# Reading mutations in a minibinder against a bacterial response regulator

The target is a bacterial response regulator with this sequence: MTKLLIVEDNAFNRDMLGRRLQNRGYTLCYAETGEAALDIAQRELPDLVLMDIGLGDGIDGLETTRRLKHIPATSRMPVIALTAHALASDRERSLEAGCSDYDTKPVDMPRLLAKIEALLPAVGN

The starting minibinder has this sequence: GNLEEVERIERELERALNDPRMSAYRKLQIVQRLDSRAKRAKRRMRERGEDRSRAERLLEELKRLIPILMYRVAAEQQ

Predicted starting complex, target first:
């Protein structure tokens, strides 16, 4: 079962995205801060991280991504940045931090699912 | 400064909420962007030791609005 980590500080956004992904067959774990995400990623070893760039407290999502990429246990985890802004500079900074892709909020589920599937190995039984 | 950005966000929010021609989806896009900007402003205020109370109140308002707008978007897409 493919496990995703959602890093999002708004409880409603986090719960709704998680439920929509659960309905598609994913197992979820959650973090509300960048610091928590570092700890949880190392414990839960998710297959992919959905990273809200705009984390309000603590380190932001780009810094969290950079740190994930420097920890051997998590460095190979694909990270999709989620941003409220669709500017080229936001995309470029996400890629420079080590994100594998980015997407926008509000979430378009078909588009997000396609990006997730593109970054995960093919799932057999 | 950071207070001026918070005041700008407040004005943009009020304008969006009061626009009767703006769809719930467009309002949600705007509110999500304002939430991100307000969080950045609060972070800068914290780093500089500035009073963050106005940014915190704004963020509570934005937090309350997001689920309301998400429900309205779902209702409008039926």
């Amino acid at each position: 079962m493919t496990k995703l980590l959602i890093v999002e500080d708004n409880a409603f956004n986090r719960d709704m995205l998680g439920r929509r992904l659960q309905n598609r067959g994913y197992t979820l774990c959650y973090a509300e801060t960048g610091e928590a995400a570092l700890d949880i990623a190392q414990r839960e070893l998710p297959d992919l991280v959905l990273m809200d760039i705009g984390l309000g407290d603590g380190i932001d999502g780009l810094e969290t991504t950079r740190r994930l990429k420097h920890i051997p246990a998590t460095s190979r985890m694909p990270v999709i940045a989620l941003t409220a802004h669709a500017l080229a500079s936001d995309r470029e900074r996400s890629l420079e931090a080590g994100c594998s892709d980015y997407d926008t909020k509000p979430v378009d589920m078909p588009r997000l699912l396609a990006k997730i599937e593109a970054l995960l190995p093919a799932v057999g039984n | 400064g950071n207070l001026e950005e918070v005041e700008r966000i407040e004005r943009e929010l009020e304008r969006a909420l009061n626009d009767p021609r703006m769809s719930a989806y467009r309002k949600l896009q705007i509110v999500q962007r304002l939430d991100s900007r307000a969080k950045r402003a609060k972070r800068r205020m914290r780093e500089r030791g500035e009073d963050r109370s106005r940014a915190e109140r704004l963020l509570e308002e934005l937090k309350r609005l997001i689920p309301i707008l998400m429900y309205r978007v779902a209702a409008e897409q039926q």

Every structure described here, and every gain, loss or lack of effect, is a computational estimate rather than a measurement.

## 1. M70H

What happens when histidine replaces M70 on the binder's third helix? The modelled interaction gets much stronger, and this mutant becomes the parent sequence.

Methionine rests against target F12. Histidine keeps that contact, reaches target M16 and forms a hydrogen bond with target N13. Elsewhere, binder Q32 gains a hydrogen bond to N13, while binder R33 loses its bond to the backbone of target A84. A ring with polar nitrogens plausibly suits this patch, where an amide lies among hydrophobic side chains.

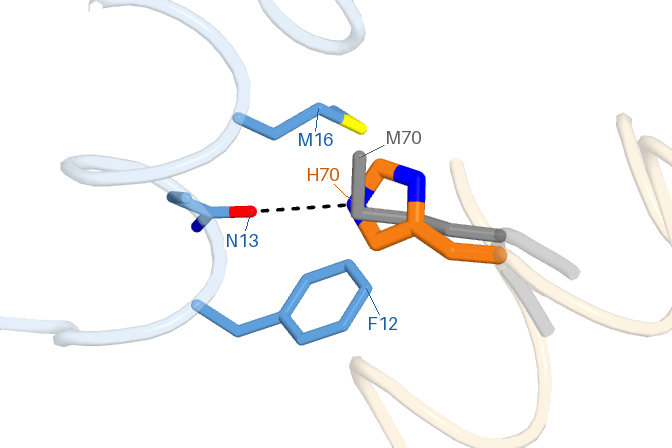
M70H is shown with the old side chain in gray, the new one in orange, and target F12, N13 and M16 in blue. Only one of the repeated predictions is pictured each time, with dashes for its possible hydrogen bonds; some don't hold up in repeat predictions, and the text doesn't count them.

## 2. H70E

How does glutamate fare at the same position? H70E is strongly disfavored by the calculation, so histidine stays.

Glutamate still touches target F12 and M16 but makes no hydrogen bond to N13. Binder Q32 also loses its bond to N13, and binder Y71 comes away from F12. A negative charge may be costly against this partly hydrophobic surface.

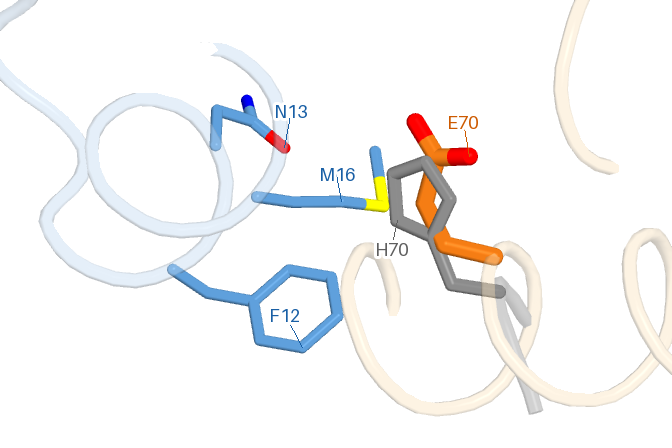
H70E is shown beside target F12, N13 and M16.

## 3. L28A

What follows from shortening L28, on the binder's second helix, to alanine? The mutation is predicted to be damaging and is not kept.

Leucine sits against target P106, which alanine hardly reaches. Binder Q32 picks up a contact with that proline, but binder Y25 loses its own, and binder H70 no longer bonds to target N13. Leucine's bulk appears to support the packing around the proline ring.

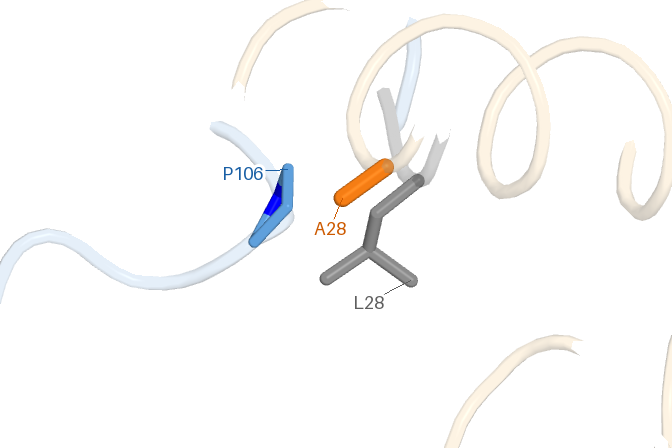
L28A is shown next to target P106.

## 4. K39I

What if isoleucine takes the place of K39 on the second helix? The modelled interaction gets much weaker, and the parent sequence keeps lysine.

Lysine forms a salt bridge with target D9 and lies against target G56. Isoleucine has no charge with which to pair with aspartate, a likely reason for the loss. The mutant cannot be placed reliably on the target, so its own contacts are unknown.

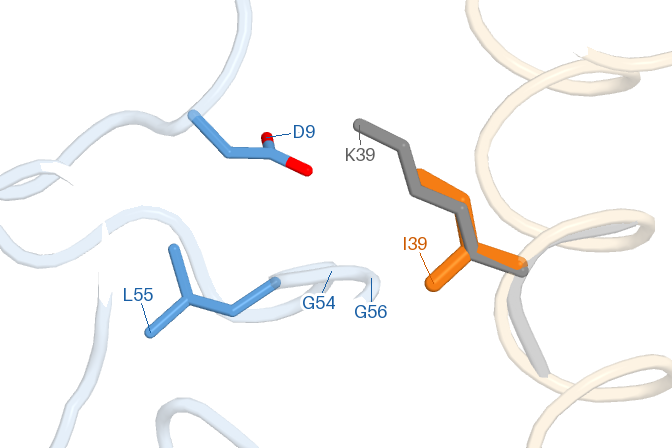
K39I is laid onto the earlier design's pose, with target D9, G54, L55 and G56.

## 5. R33Q

How does glutamine compare with arginine at binder position 33, on the second helix? R33Q is predicted to be advantageous and joins M70H in the parent sequence.

Arginine at this stage touches only target H85. Glutamine lies against both A84 and H85 and forms a hydrogen bond with the A84 backbone. The shorter, neutral side chain may fit this target loop more comfortably.

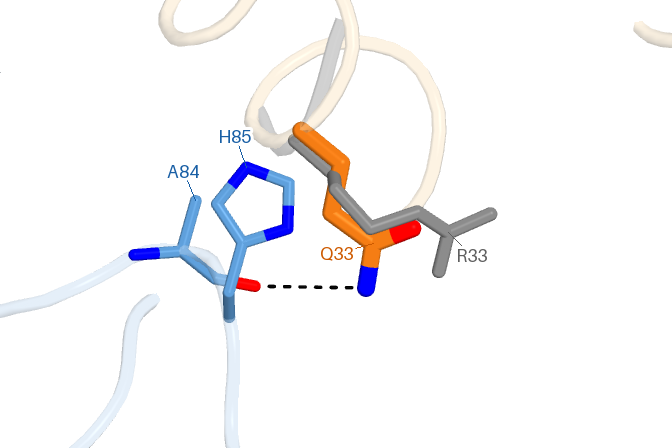
R33Q is shown with target A84 and H85.

## 6. H70L

What does leucine do at binder position 70? The calculation strongly disfavors H70L, and it is set aside.

Leucine retains the contact with target F12 but gives up both the contact with M16 and the hydrogen bond to N13. It thus resembles the starting methionine, which suggests that hydrophobic packing alone makes poor use of this site.

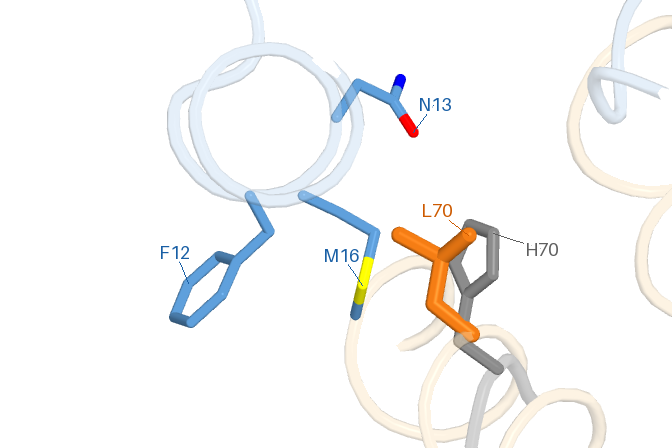
H70L appears alongside target F12, N13 and M16.

## 7. R43L

And what does leucine do in place of R43 on the second helix? The modelled interaction gets weaker, so arginine remains.

Arginine donates hydrogen bonds to the backbone of target L55, G56 and G58 and rests against D60. Leucine makes no lasting contact. Backbone carbonyls exposed in a loop are good partners for arginine, and leucine probably fares worse because it lacks both the reach and the donor groups.

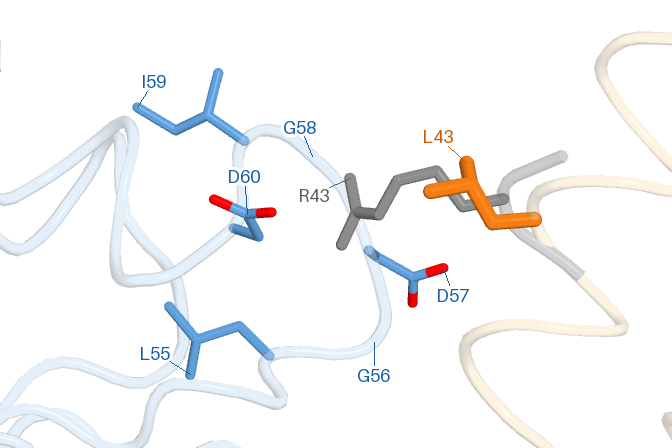
R43L is shown with the target stretch from L55 to D60.

## 8. K39T

How does a small polar residue, threonine, fare at binder position 39? K39T is predicted to be very damaging and is dropped.

In the current parent sequence, lysine pairs with target D9, bonds to the backbone of G54 and touches G56. No dependable binding arrangement emerges for the mutant. Threonine is presumably too short, as well as uncharged, to do the same work.

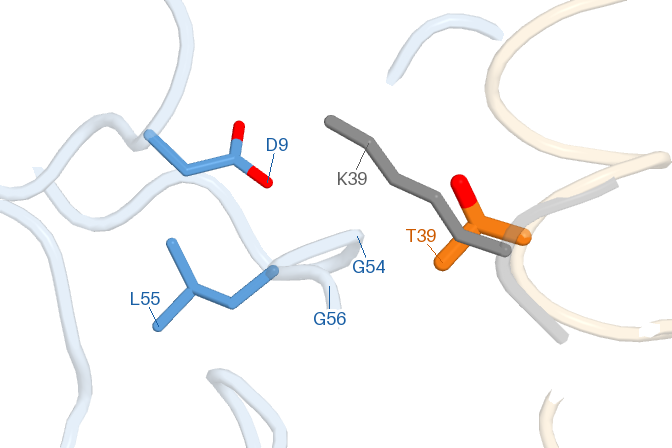
K39T is shown near target D9, G54, L55 and G56.

## 9. Y25E

What is the effect of exchanging Y25, on the second helix, for glutamate? The modelled interaction becomes far weaker, and tyrosine is retained.

Tyrosine lies against target P106, whereas glutamate finds no stable partner. Aromatic rings often pack well against proline, and a flexible, charged side chain is probably a poor substitute for that flat surface.

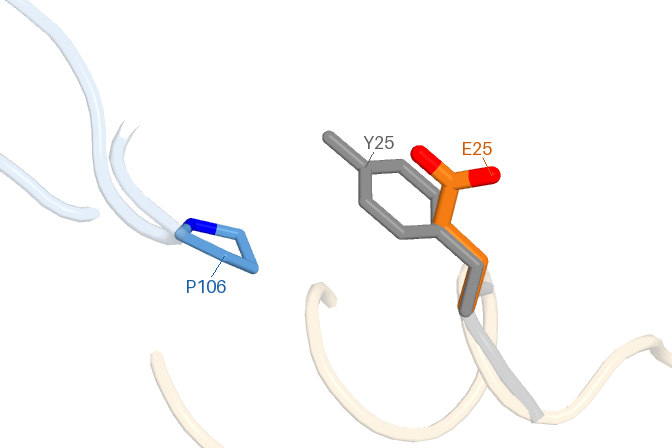
Y25E is shown beside target P106.

## 10. S36A

Does anything change when S36, on the second helix, becomes alanine? The mutation is predicted to be tolerated, with no clear gain, so the parent sequence stays as it is.

Serine only grazes target A84 and H85, and alanine only grazes A84. The hydroxyl group seems to contribute little.

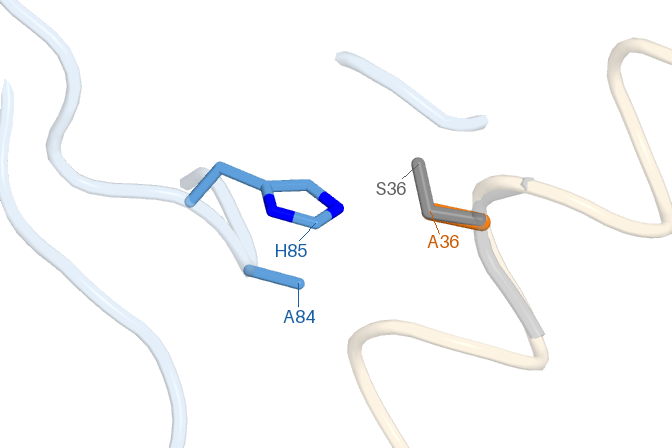
S36A appears with target A84 and H85.

## 11. Q32Y

What happens when tyrosine replaces Q32 on the second helix? Q32Y is favored by the calculation and is carried into the parent sequence.

Tyrosine keeps glutamine's hydrogen bond to target N13 and adds packing against target N13, K105 and P106. Binder I66 also comes into contact with target F12. Hydrogen bonds disappear elsewhere: from binder Q33 to the target A84 backbone, from binder R43 to the target G56 backbone, and from binder H70 to target N13. The added packing apparently outweighs these losses.

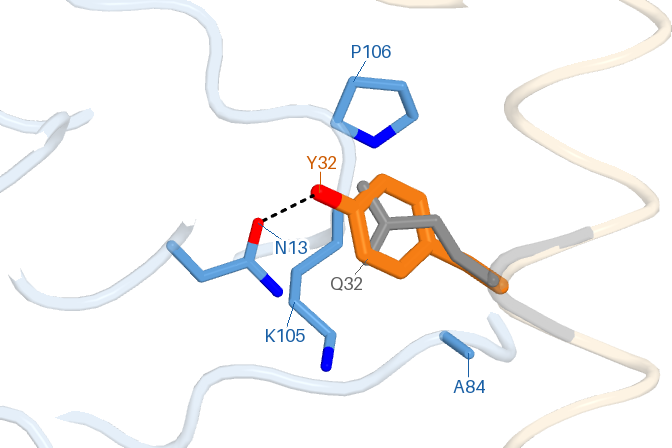
Q32Y is shown among target N13, A84, K105 and P106.

## 12. K39Q

How does glutamine, a longer polar residue than threonine, fare at binder position 39? The modelled interaction gets much weaker, and lysine stays.

Glutamine only brushes target D9, G54 and G56, so lysine's salt bridge and backbone hydrogen bond are gone. Binder R43 regains its bond to G56, which does not make up the difference. Together with isoleucine and threonine, this points to a need for a positive charge on a long side chain.

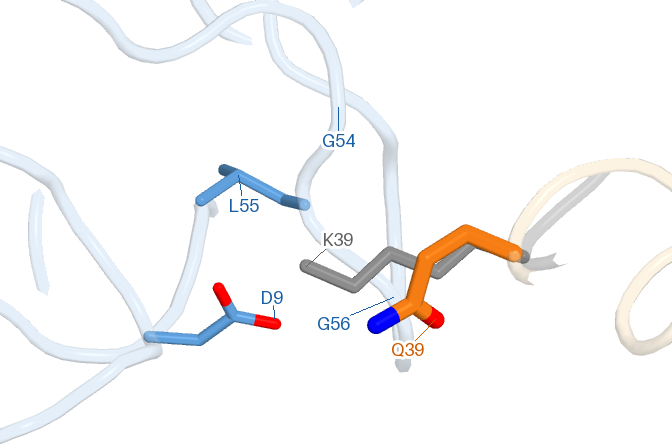
K39Q is shown with target D9, G54, L55 and G56.

## 13. P67I

What comes of replacing P67, on the third helix, with isoleucine? The modelled interaction is about the same, and the mutation is not adopted.

Both residues sit against target F12, although binder I66 loses its contact with that ring in the mutant. Isoleucine generally suits a helix better than proline does, but here either nonpolar side chain seems adequate.

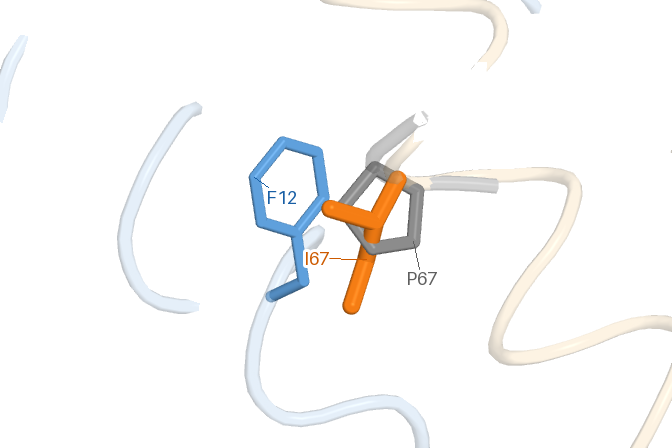
P67I is shown next to target F12.

## 14. H70N

How does asparagine compare with histidine at binder position 70? H70N is predicted to be tolerated but offers no advantage, so histidine remains.

Asparagine touches target F12 and M16 as histidine does, while binder I66 comes away from F12. Neither residue at position 70 bonds to target N13 now that binder Y32 is present, so that bond cannot be the whole explanation for this site. A preference for neutral polar side chains would fit all the variants, although methionine, glutamate and leucine are assessed in different parent sequences.

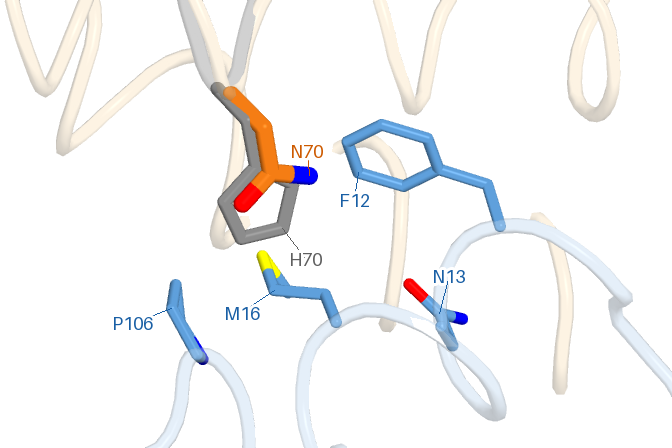
H70N is shown with target F12, N13, M16 and P106.

## 15. Y71R

What if the neighboring binder residue, Y71, becomes arginine? The calculation neither favors nor disfavors it, and tyrosine stays.

Although Y71 touches target F12 in the starting design, it has no persistent contact in the current parent sequence. Arginine makes none either, which probably explains the indifference.

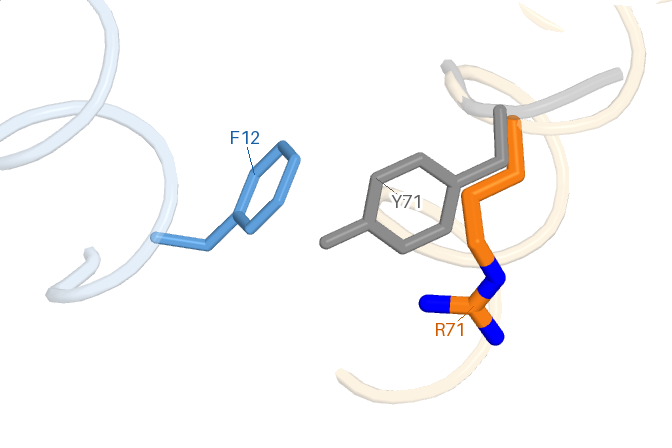
Y71R appears with target F12.

## 16. R40Q

What does glutamine do in place of R40 on the second helix? The modelled interaction is essentially unchanged, and the parent sequence keeps arginine.

Arginine only skims target H85, and glutamine holds no contact. Unlike the charge on adjacent binder K39, this one appears dispensable.

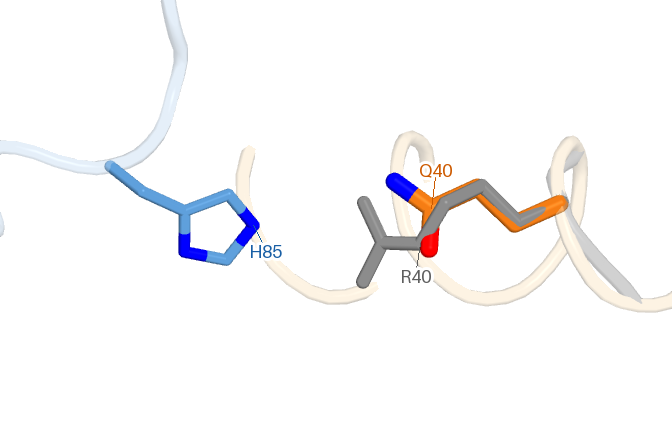
R40Q is shown near target H85.

## 17. R52Y

How does the binder respond to tyrosine in place of R52 on its third helix? R52Y is predicted to be tolerated without benefit and is not carried forward.

Neither side chain engages the target, so an aromatic ring here presumably has nothing to add to the interface.

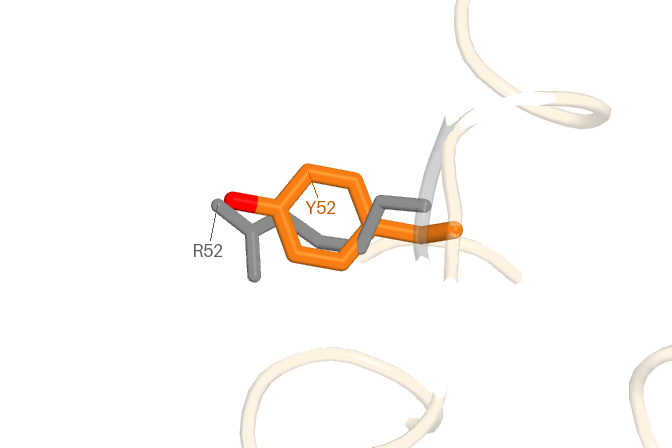
R52Y is shown with no target residue close enough to be drawn.

## The best design and what the target wants

The best design carries Q32Y+R33Q+M70H. Its modelled interaction is much stronger than that of the starting design, and its interface is predicted with confidence.

Its sequence is: GNLEEVERIERELERALNDPRMSAYRKLQIVYQLDSRAKRAKRRMRERGEDRSRAERLLEELKRLIPILHYRVAAEQQ

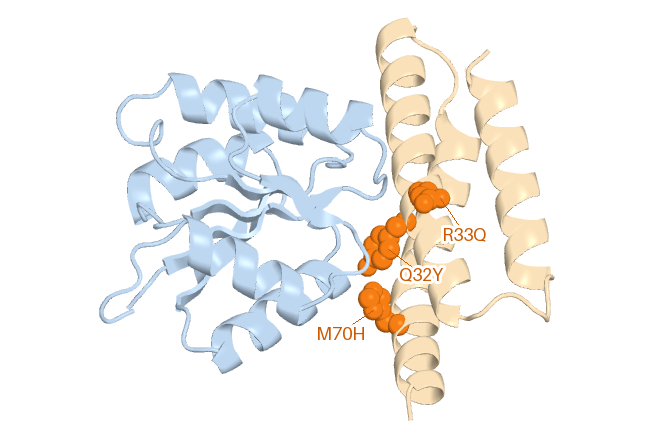
The whole final complex is shown with the target in pale blue, the binder in pale orange, and the side chains that differ from the start as orange spheres.

Around target P106, the predictions favor aromatic and nonpolar bulk from the binder's second helix: tyrosine at 25, leucine at 28 and tyrosine at 32, which also bonds to target N13. Beside target A84 and H85, they prefer glutamine to arginine at binder position 33.

Farther along that helix, they favor long, positively charged side chains. Binder K39 pairs with target D9, and binder R43 bonds to the backbone of target L55 and G58. Binder K42 also pairs with target D57, though no mutant tests its importance.

On the third helix, the predictions favor histidine or asparagine at position 70, facing target F12 and M16, and accept either proline or isoleucine at 67. The substitutions at binder positions 36, 40, 52 and 71 make little difference. The changes to avoid, by these calculations, are glutamate at 25 or 70, a purely hydrophobic residue at 43 or 70, a shortened side chain at 28, and an uncharged replacement for K39.